The starting design is a 77-residue minibinder with three helices, modelled against biotin--[biotin carboxyl-carrier protein] ligase from Planctomycetales.

Target sequence: MNADDINVEDGGLPFDLERIIAETFVGEVDYHETVDSTNDVALAHCRRRAVDGPLLVLAAQQTRGRGRGANSWWSVAGSLTFSLIISPTGLGVSQERWPQASLTTGLSVCLALDHVVPGIRSALKWPNDVFLNGGKVCGILVEVAEGSTQSLVLGIGINVNNSFVDAPPELTTIATSLADATGREFDRTEVLIALLKQFETQFRRLAANDPQLPADWLQRCALRGLTVTIETPTHRTTGRCAGIDPQGALVLETVEGPERFFGGVITSFE

Starting design: MAREFKTIEEVREAVEKVLEQYGRPPGNDSLPFSMAKSFLKEYENAAAAGKIDAEKERAAIAEIGELLNMADPPPPR

This is the structural model for those sequences.
């Protein structure tokens, strides 16, 4: 059934849920026309029961993505918003490697975008953003279900067909989309399938402790060579970014020497 | 360098200190801190159910402590 009116409403074709299950490692899809947050729905699944296989929580529209400001722009028509529940133990990812899940997810996005648009070059902005042409194209939020050591929730928002060309200047300098970068519209089902295939592949590499995986993070590091300020709960540090080390830490060269960060908020970079 | 935690009470205090800081900007939890919160909650549920022995307690202290050092490294000397 071809429903062209659905395309206008969602900024593209409706999602082909049967194809997603048939072509990827996803065993279940929980589809929502509108939700507050796909991560919150996914976390609720984890609290109710053990989730054995990958479960996809997919939304046509998200009204309250967690965070403020730029996150509300990620929830507009034409974007791709979902959460994926995975069992890292079921994939063979030992618990000491779980902190690397954000970078592994970000790399998966980069590689999927390379596949969907040959010649495009996306970059990781440590720890959880993907950039294209100097603007944020994807935000990632990886969470652990409260009281569970069994599941990770990978929250992903990607600007696919939503355009920023007519947005106020403060947004056009910080955000972009696949459509803005290429002048094309994309089938969000095909983008999602490419992402899901890369998630499976890259998390298998994480499970295998593939020594090339950290090199791939470093090669895509958007902050490398820039002066970066990072805030952690107890202090604020400014230094020149040396990149991402094999354990997934951002390395800043400061006046006191190198410092390593596994989390924090990047408040400036230049 | 990295803090060494000796008791679960020290771990709990460190988590609460970070929560006081993160309470200002919602959504700023790093993944290591999100893990530390969840693993502490699981430990406390198991302890309340009487399912914690000394080996499990030592393992929890070490695991959550490592995550806390990743999330909130001690200041430089």
């Amino acid at each position: 059934m071809n429903a062209d009116d659905i395309n206008v409403e969602d900024g593209g074709l409706p999602f082909d849920l049967e194809r997603i299950i048939a072509e990827t490692f996803v065993g279940e899809v929980d589809y929502h026309e509108t939700v507050d947050s796909t991560n919150d729905v996914a976390l609720a699944h984890c609290r109710r029961r053990a989730v054995d296989g990958p479960l996809l929580v997919l939304a046509a529209q998200q009204t309250r993505g967690r965070g403020r400001g730029a996150n509300s722009w990620w929830s507009v028509a034409g974007s791709l918003t979902f959460s994926l529940i995975i069992s890292p133990t079921g994939l063979g990812v030992s618990q000491e490697r779980w902190p690397q899940a954000s970078l592994t997810t970000g790399l998966s996005v980069c590689l999927a975008l390379d596949h969907v648009v040959p010649g495009i070059r996306s970059a990781l902005k440590w720890p959880n953003d993907v950039f294209l042409n100097g603007g944020k194209v994807c935000g990632i939020l990886v969470e652990v279900a409260e009281g569970s050591t069994q599941s990770l929730v990978l929250g992903i928002g990607i600007n696919v067909n939503n355009s920023f060309v007519d947005a106020p200047p403060e947004l056009t300098t910080i955000a972009t989309s696949l459509a803005d970068a290429t002048g094309r519209e994309f089938d969000r089902t095909e983008v999602l399938i490419a992402l899901l295939k890369q998630f499976e592949t890259q998390f298998r590499r994480l499970a295998a402790n593939d020594p090339q995986l950290p090199a791939d993070w470093l090669q895509r590091c958007a902050l490398r060579g820039l002066t970066v300020t990072i805030e952690t709960p107890t202090h604020r540090t400014t230094g020149r970014c040396a990149g991402i080390d094999p354990q997934g830490a951002l390395v800043l060269e400061t006046v006191e020497g190198p410092e390593r960060f596994f989390g924090g908020v990047i408040t400036s970079f230049e | 360098m990295a803090r060494e935690f000796k008791t679960i009470e020290e771990v709990r205090e460190a988590v609460e200190k970070v929560l006081e800081q993160y309470g200002r900007p919602p959504g700023n939890d790093s993944l290591p801190f999100s893990m530390a919160k969840s693993f502490l909650k699981e430990y406390e549920n198991a302890a309340a159910a009487g399912k914690i022995d000394a080996e499990k307690e030592r393992a929890a202290i070490a695991e959550i402590g490592e995550l806390l050092n990743m999330a909130d490294p001690p200041p430089p000397r």

The binder's first helix rests against the target's Pro233. Its second helix sets Leu31 and Met35 into a hydrophobic patch formed by the target's Trp98, Pro99, Val142 and Val144, while Ser38 hydrogen-bonds to the adjoining loop. Binder Met70, in the third helix, meets the target's Pro99 and Phe262, and Asp72 in the tail hydrogen-bonds to the target's Thr234.

All structures and binding outcomes here are computed predictions, and none has been measured. Each variant makes swaps in the template, the best binder so far, and is compared with it.

The first variant combines F39M, E42Y and E63R. Phe39 lies against the target's Gln95 and Thr149, Glu42 meets its Gly147 and hydrogen-bonds to Thr149, and Glu63 grazes Gln95. Predicted binding is essentially unchanged, and the template stays. Met39 makes little contact, Tyr42 keeps the neighbors but not the hydrogen bond, and Arg63 bonds to the target's Gln95 backbone, so the changes may cancel.

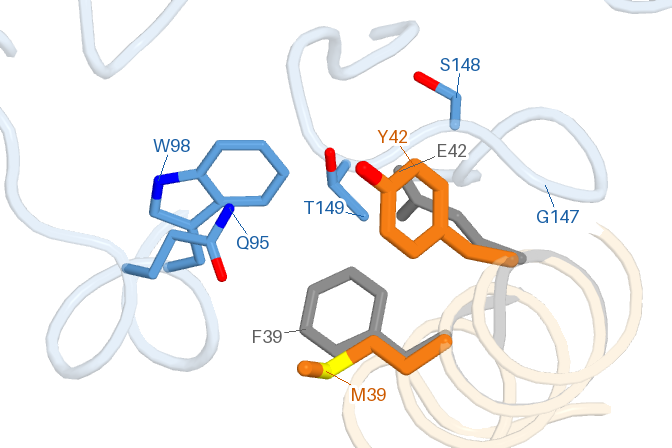
E42Y and F39M near the target's Gln95, Trp98 and Gly147 to Thr149, with old side chains gray, new ones orange and target residues blue. Each close-up shows one of several predicted models, with close polar atoms joined by dashes; a bond that most other predictions lack is treated as absent in the text.

Q21F and K56D come next. Gln21, in the first helix, touches the target's Pro233, while Lys56, in the third, has no lasting target contact. The pair brings a large predicted loss and is dropped. No reliable bound arrangement emerges, so contacts cannot explain it. Reversing a charge in an already acidic helix could unsettle the binder.

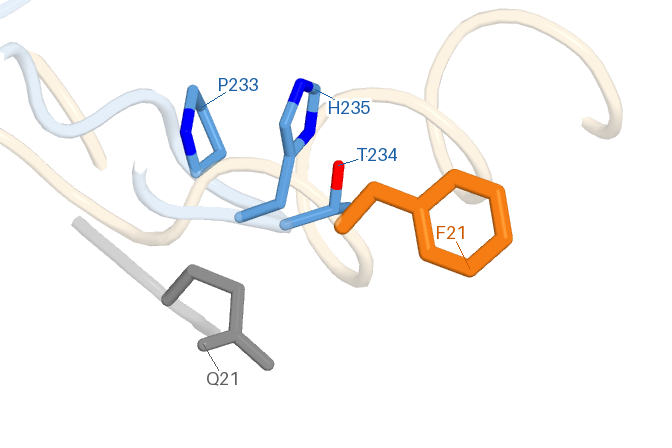
Q21F, with the variant overlaid on the earlier design's pose, beside the target's Pro233, Thr234 and His235.

Another variant pairs Q21F with E42L, replacing the glutamine at the target's Pro233 and the glutamate at its Gly147 and Thr149. It outperforms in silico and becomes the template. Phe21 spreads across the target's Glu231, Thr232, Pro233 and Val265, and Leu42 keeps the old neighbors without the hydrogen bond. Binder Lys17 and Tyr22 gain hydrogen bonds to the target's Thr234 and Gly264 backbone, respectively. The ring plausibly buries more surface, though neither swap is tested alone. Suspicion for the previous loss now falls on K56D.

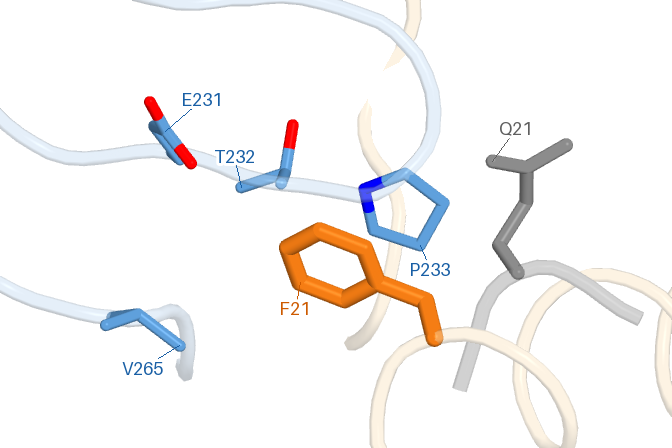
Q21F among the target's Glu231, Thr232, Pro233 and Val265.

F21Y, S34K and D72S alter that ring, a serine bonded to the target's Val144 backbone, and the aspartate bonded to its Thr234. The score is about level, so the template stands. Tyr21 loses steady contact and Ser72 only leans on the target's Pro233. Lys34, however, forms a salt bridge with the target's Glu143 and bonds to its Val142 backbone, which may compensate.

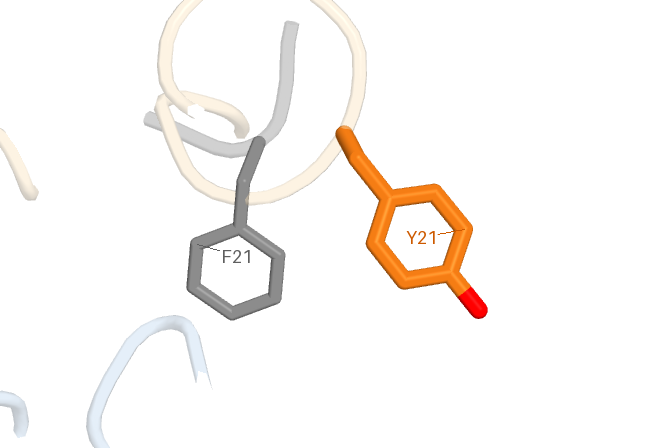
F21Y, with the old binder overlaid on the new pose and no target residue near enough to draw.

F39S alone removes the second-helix ring that rests on the target's Gln95 and Thr149. Computed binding hardly moves, and the swap is not kept. Ser39 merely brushes the target's Gln150, while binder Ser38 finds hydrogen bonds to the target's Glu146 and Gln150. The ring appears dispensable, perhaps because its neighbors adjust.

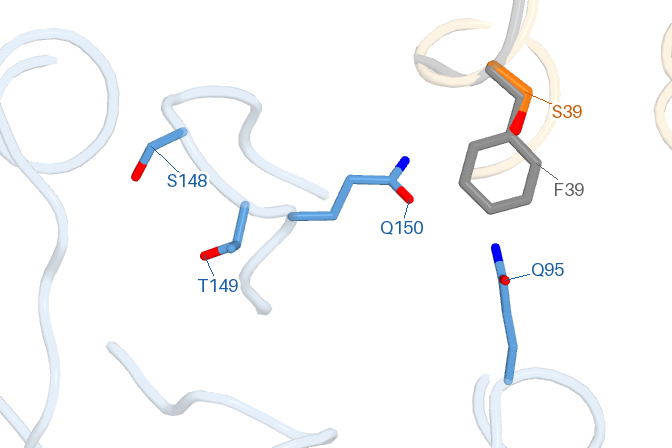
F39S with the target's Gln95, Ser148, Thr149 and Gln150.

F39E, D72N and P76A change the same ring, the aspartate at the target's Thr234, and a tail proline against its Glu259. Together they are predicted to weaken binding and are set aside. Glu39 and Ala76 make only faint contact. Asn72 still touches the target's Pro233, but both it and binder Lys17 lose their bonds to Thr234. That may contribute, although the variant with D72S loses these too and holds level.

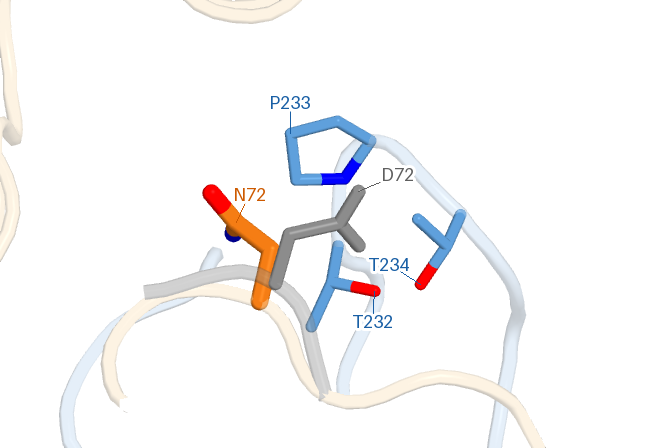
D72N beside the target's Thr232, Pro233 and Thr234.

In the variant with Y22M, P32L and F39A, the outgoing tyrosine bonds to the target's Gly264 backbone, the proline skims its Pro99 and Phe262, and the phenylalanine meets its Gln95 and Thr149. The result is far inferior by the score, and the template is retained. Leu32 fits more closely, but Met22 and Ala39 have no steady partner, and binder Lys17 and Val18 leave the target's Pro233. Methionine cannot replace the tyrosine hydroxyl, so the first helix may have lost an anchor.

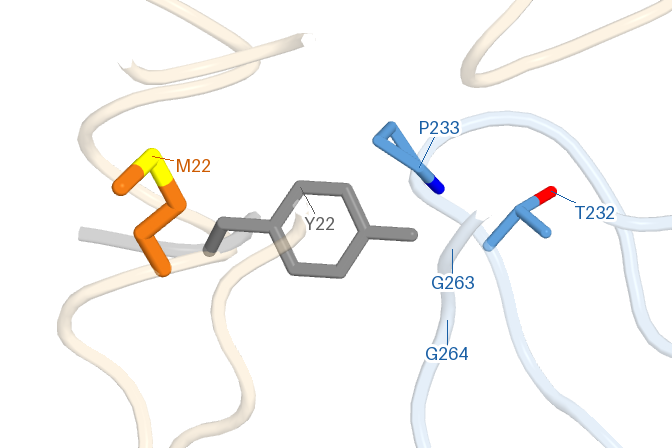
Y22M near the target's Thr232, Pro233, Gly263 and Gly264.

P26V, S38H and R77N are tried together. Pro26 grazes the target's Arg66, Ser38 bonds to the backbone of its Ala145, Gly147 and Ser148, and Arg77 has no regular partner. The set is computed to be unfavorable and is discarded. Val26 and Asn77 offer little contact, and His38 keeps only the bond to the target's Ser148, alongside contact with Val144. A small hydroxyl probably fits this loop more easily than a ring.

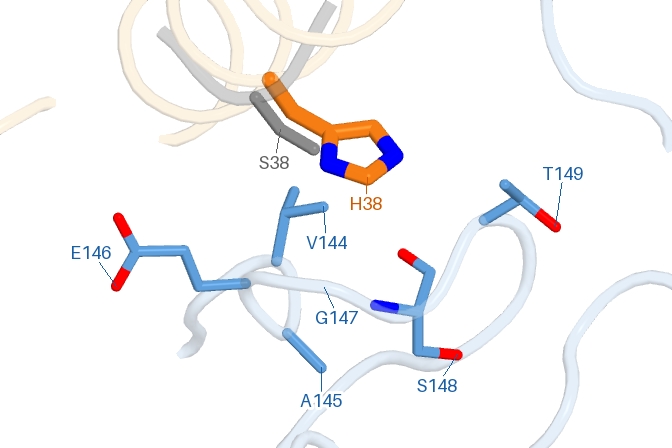
S38H against the target's loop from Val144 to Thr149.

M35E, L42N and E63D replace the methionine on the target's Trp98, Pro99 and Val144, the leuc­ine at its Gly147 and Thr149, and a glutamate now bonded to its Gln95. This variant underperforms badly in silico and is not adopted. Glu35 retains only the target's Val144, Asn42 only Gly147, and the shorter Asp63 falls out of reach. Putting a charge into the hydrophobic patch is the likeliest cost.

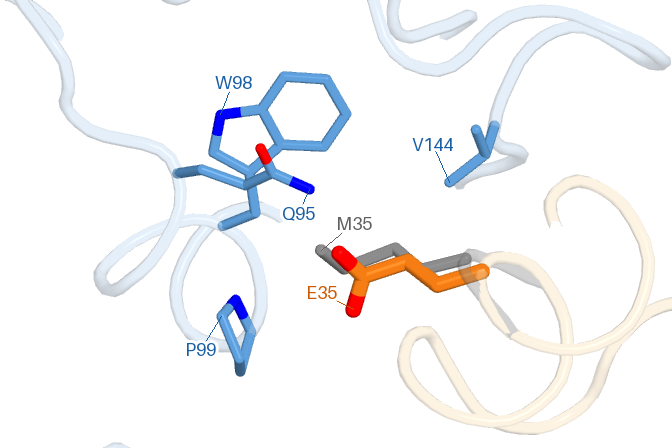
M35E with the target's Gln95, Trp98, Pro99 and Val144.

S34H, M35I and K41N all lie in the second helix, where Ser34 bonds to the target's Val144 backbone, Met35 fills the patch, and Lys41 lies along the target's Glu146 and Gly147. A predicted loss follows, leaving the template in place. Ile35 preserves the methionine's partners, whereas His34 loses the hydrogen bond and Asn41 scarcely reaches the loop. Those two changes look more suspect, though branched isoleucine may also fit less well.

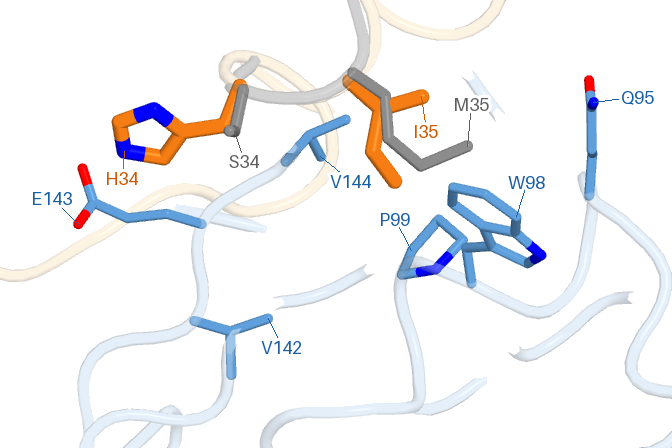
M35I and S34H near the target's Trp98, Pro99 and Val142 to Val144.

F39N, M70W and R77N replace the ring at the target's Gln95 and Thr149, the methionine against its Pro99 and Phe262, and the free terminal arginine. The combination is inferior by the score and goes no further. Asn39 bonds to the target's Gln150, Asn77 brushes Glu256, and Trp70 keeps the methionine's partners. The bulky indole may shift the binder, since its Lys17 and Ser38 lose bonds to the target's Thr234 and Ala145, respectively.

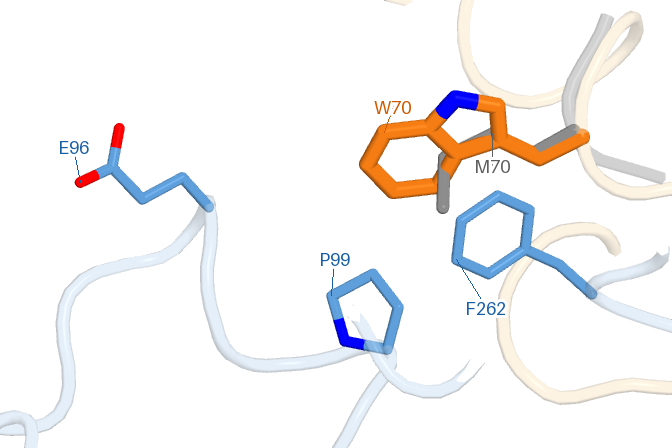
M70W with the target's Glu96, Pro99 and Phe262.

I61L, A71V and P74L involve the third helix and tail. Ile61 has no stable target contact, while Ala71 and Pro74 just graze the target's Pro233 and His235. The three are predicted to strengthen binding and enter the template. The new side chains remain marginal to the interface, so their contacts do not explain the result. A subtle repositioning is possible, as binder Lys41 gains a salt bridge to the target's Glu146 and binder Gly27 a backbone bond to the target's Gly69.

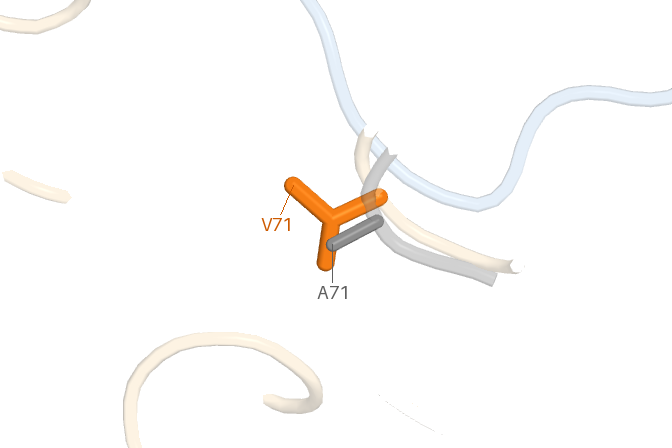
A71V, with no target residue close enough to be shown.

M70F, on its own, replaces the methionine against the target's Pro99 and Phe262. It is computed to be strongly unfavorable, and methionine stays. Phe70 contacts the target's Phe262 and adds a backbone hydrogen bond to it, but leaves Pro99. As with tryptophan, a rigid ring may suit this space less well than a flexible chain.

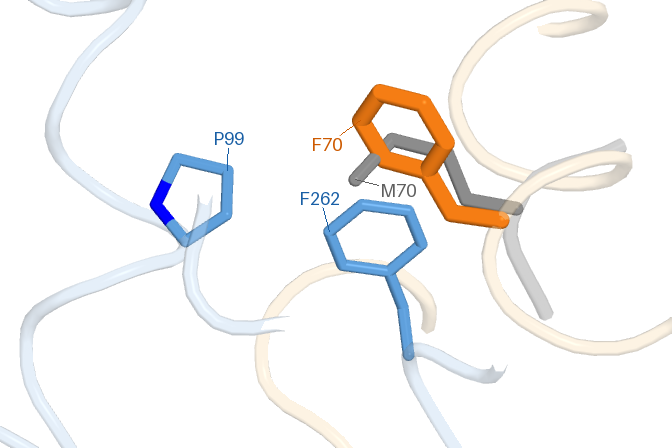
M70F beside the target's Pro99 and Phe262.

P25H changes a proline in the loop after the first helix that has no persistent target contact. This single swap gives a predicted gain and is carried forward. His25 settles against the target's Val265, as does binder Asn28, although the bond to the target's Gly69 disappears. The histidine probably extends the surface covered by binder Phe21, and removing proline may free the loop.

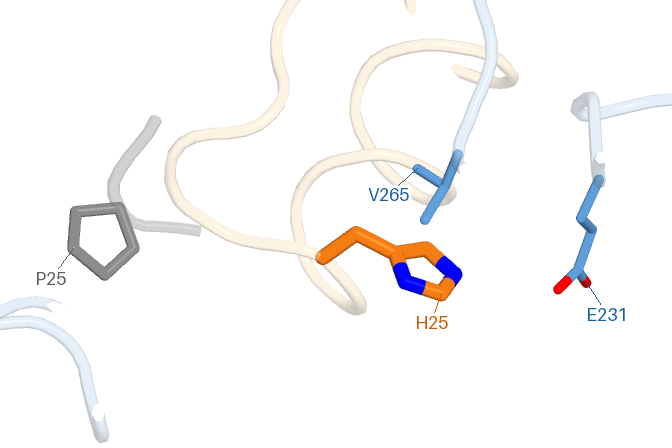
P25H, with the old binder overlaid on the new pose, near the target's Glu231 and Val265.

F21H, H25P and S38V replace both rings touching the target's Val265 and the serine against its Val144. The variant is predicted to weaken binding sharply, so the template holds. His21 keeps the target's Glu231 to Pro233 but misses Val265, Pro25 loses contact, and Val38 lies against the target's Val144 and Glu146. Although binder Tyr22 now reaches Val265, reversing the favorable P25H likely accounts for part of the loss.

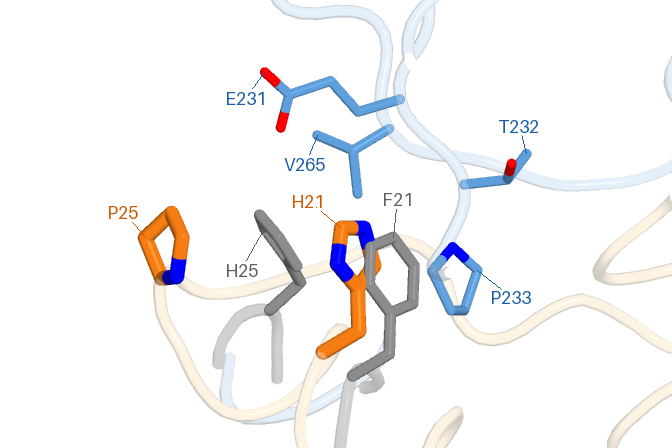
F21H and H25P with the target's Glu231, Thr232, Pro233 and Val265.

The best design overall carries Q21F, P25H, E42L, I61L, A71V and P74L. It is far superior to the start by the score, and its interface is predicted with confidence.

Final design: MAREFKTIEEVREAVEKVLEFYGRHPGNDSLPFSMAKSFLKLYENAAAAGKIDAEKERAALAEIGELLNMVDPLPPR

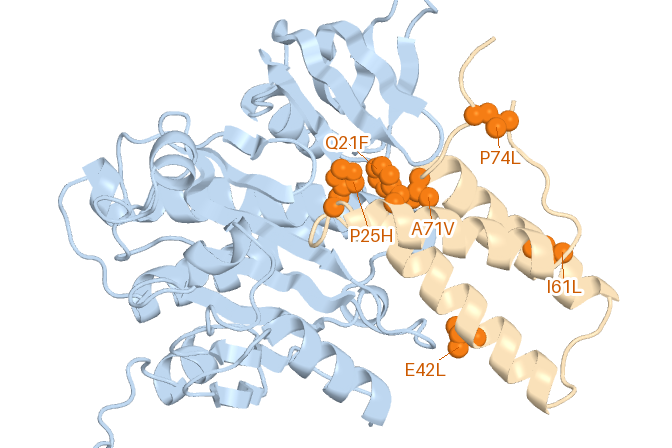
The whole final complex, with the target pale blue, the binder pale orange and side chains that differ from the start as orange spheres.

The predictions favor a binder that covers two largely nonpolar areas of this target. Around the target's Pro233 and Val265, they favor rings such as binder Phe21 and His25, with Lys17 and Tyr22 supplying hydrogen bonds. On the target's Trp98, Pro99, Val142 and Val144, they favor aliphatic side chains such as binder Leu31 and Met35, with flexible Met70 spanning the target's Pro99 and Phe262. At the edges, they favor small hydroxyls at binder positions 34 and 38, lysine at 41 near the target's Glu146, leucine at 42, and aspartate at 72 for the target's Thr234. Binder position 39 tolerates serine.

The clearest things to avoid are phenylalanine at binder position 70 and proline at 25, both tested singly. Combined swaps also argue, less firmly, against acidic residues at 35 or 56, larger side chains at 38, and losing the tyrosine at 22.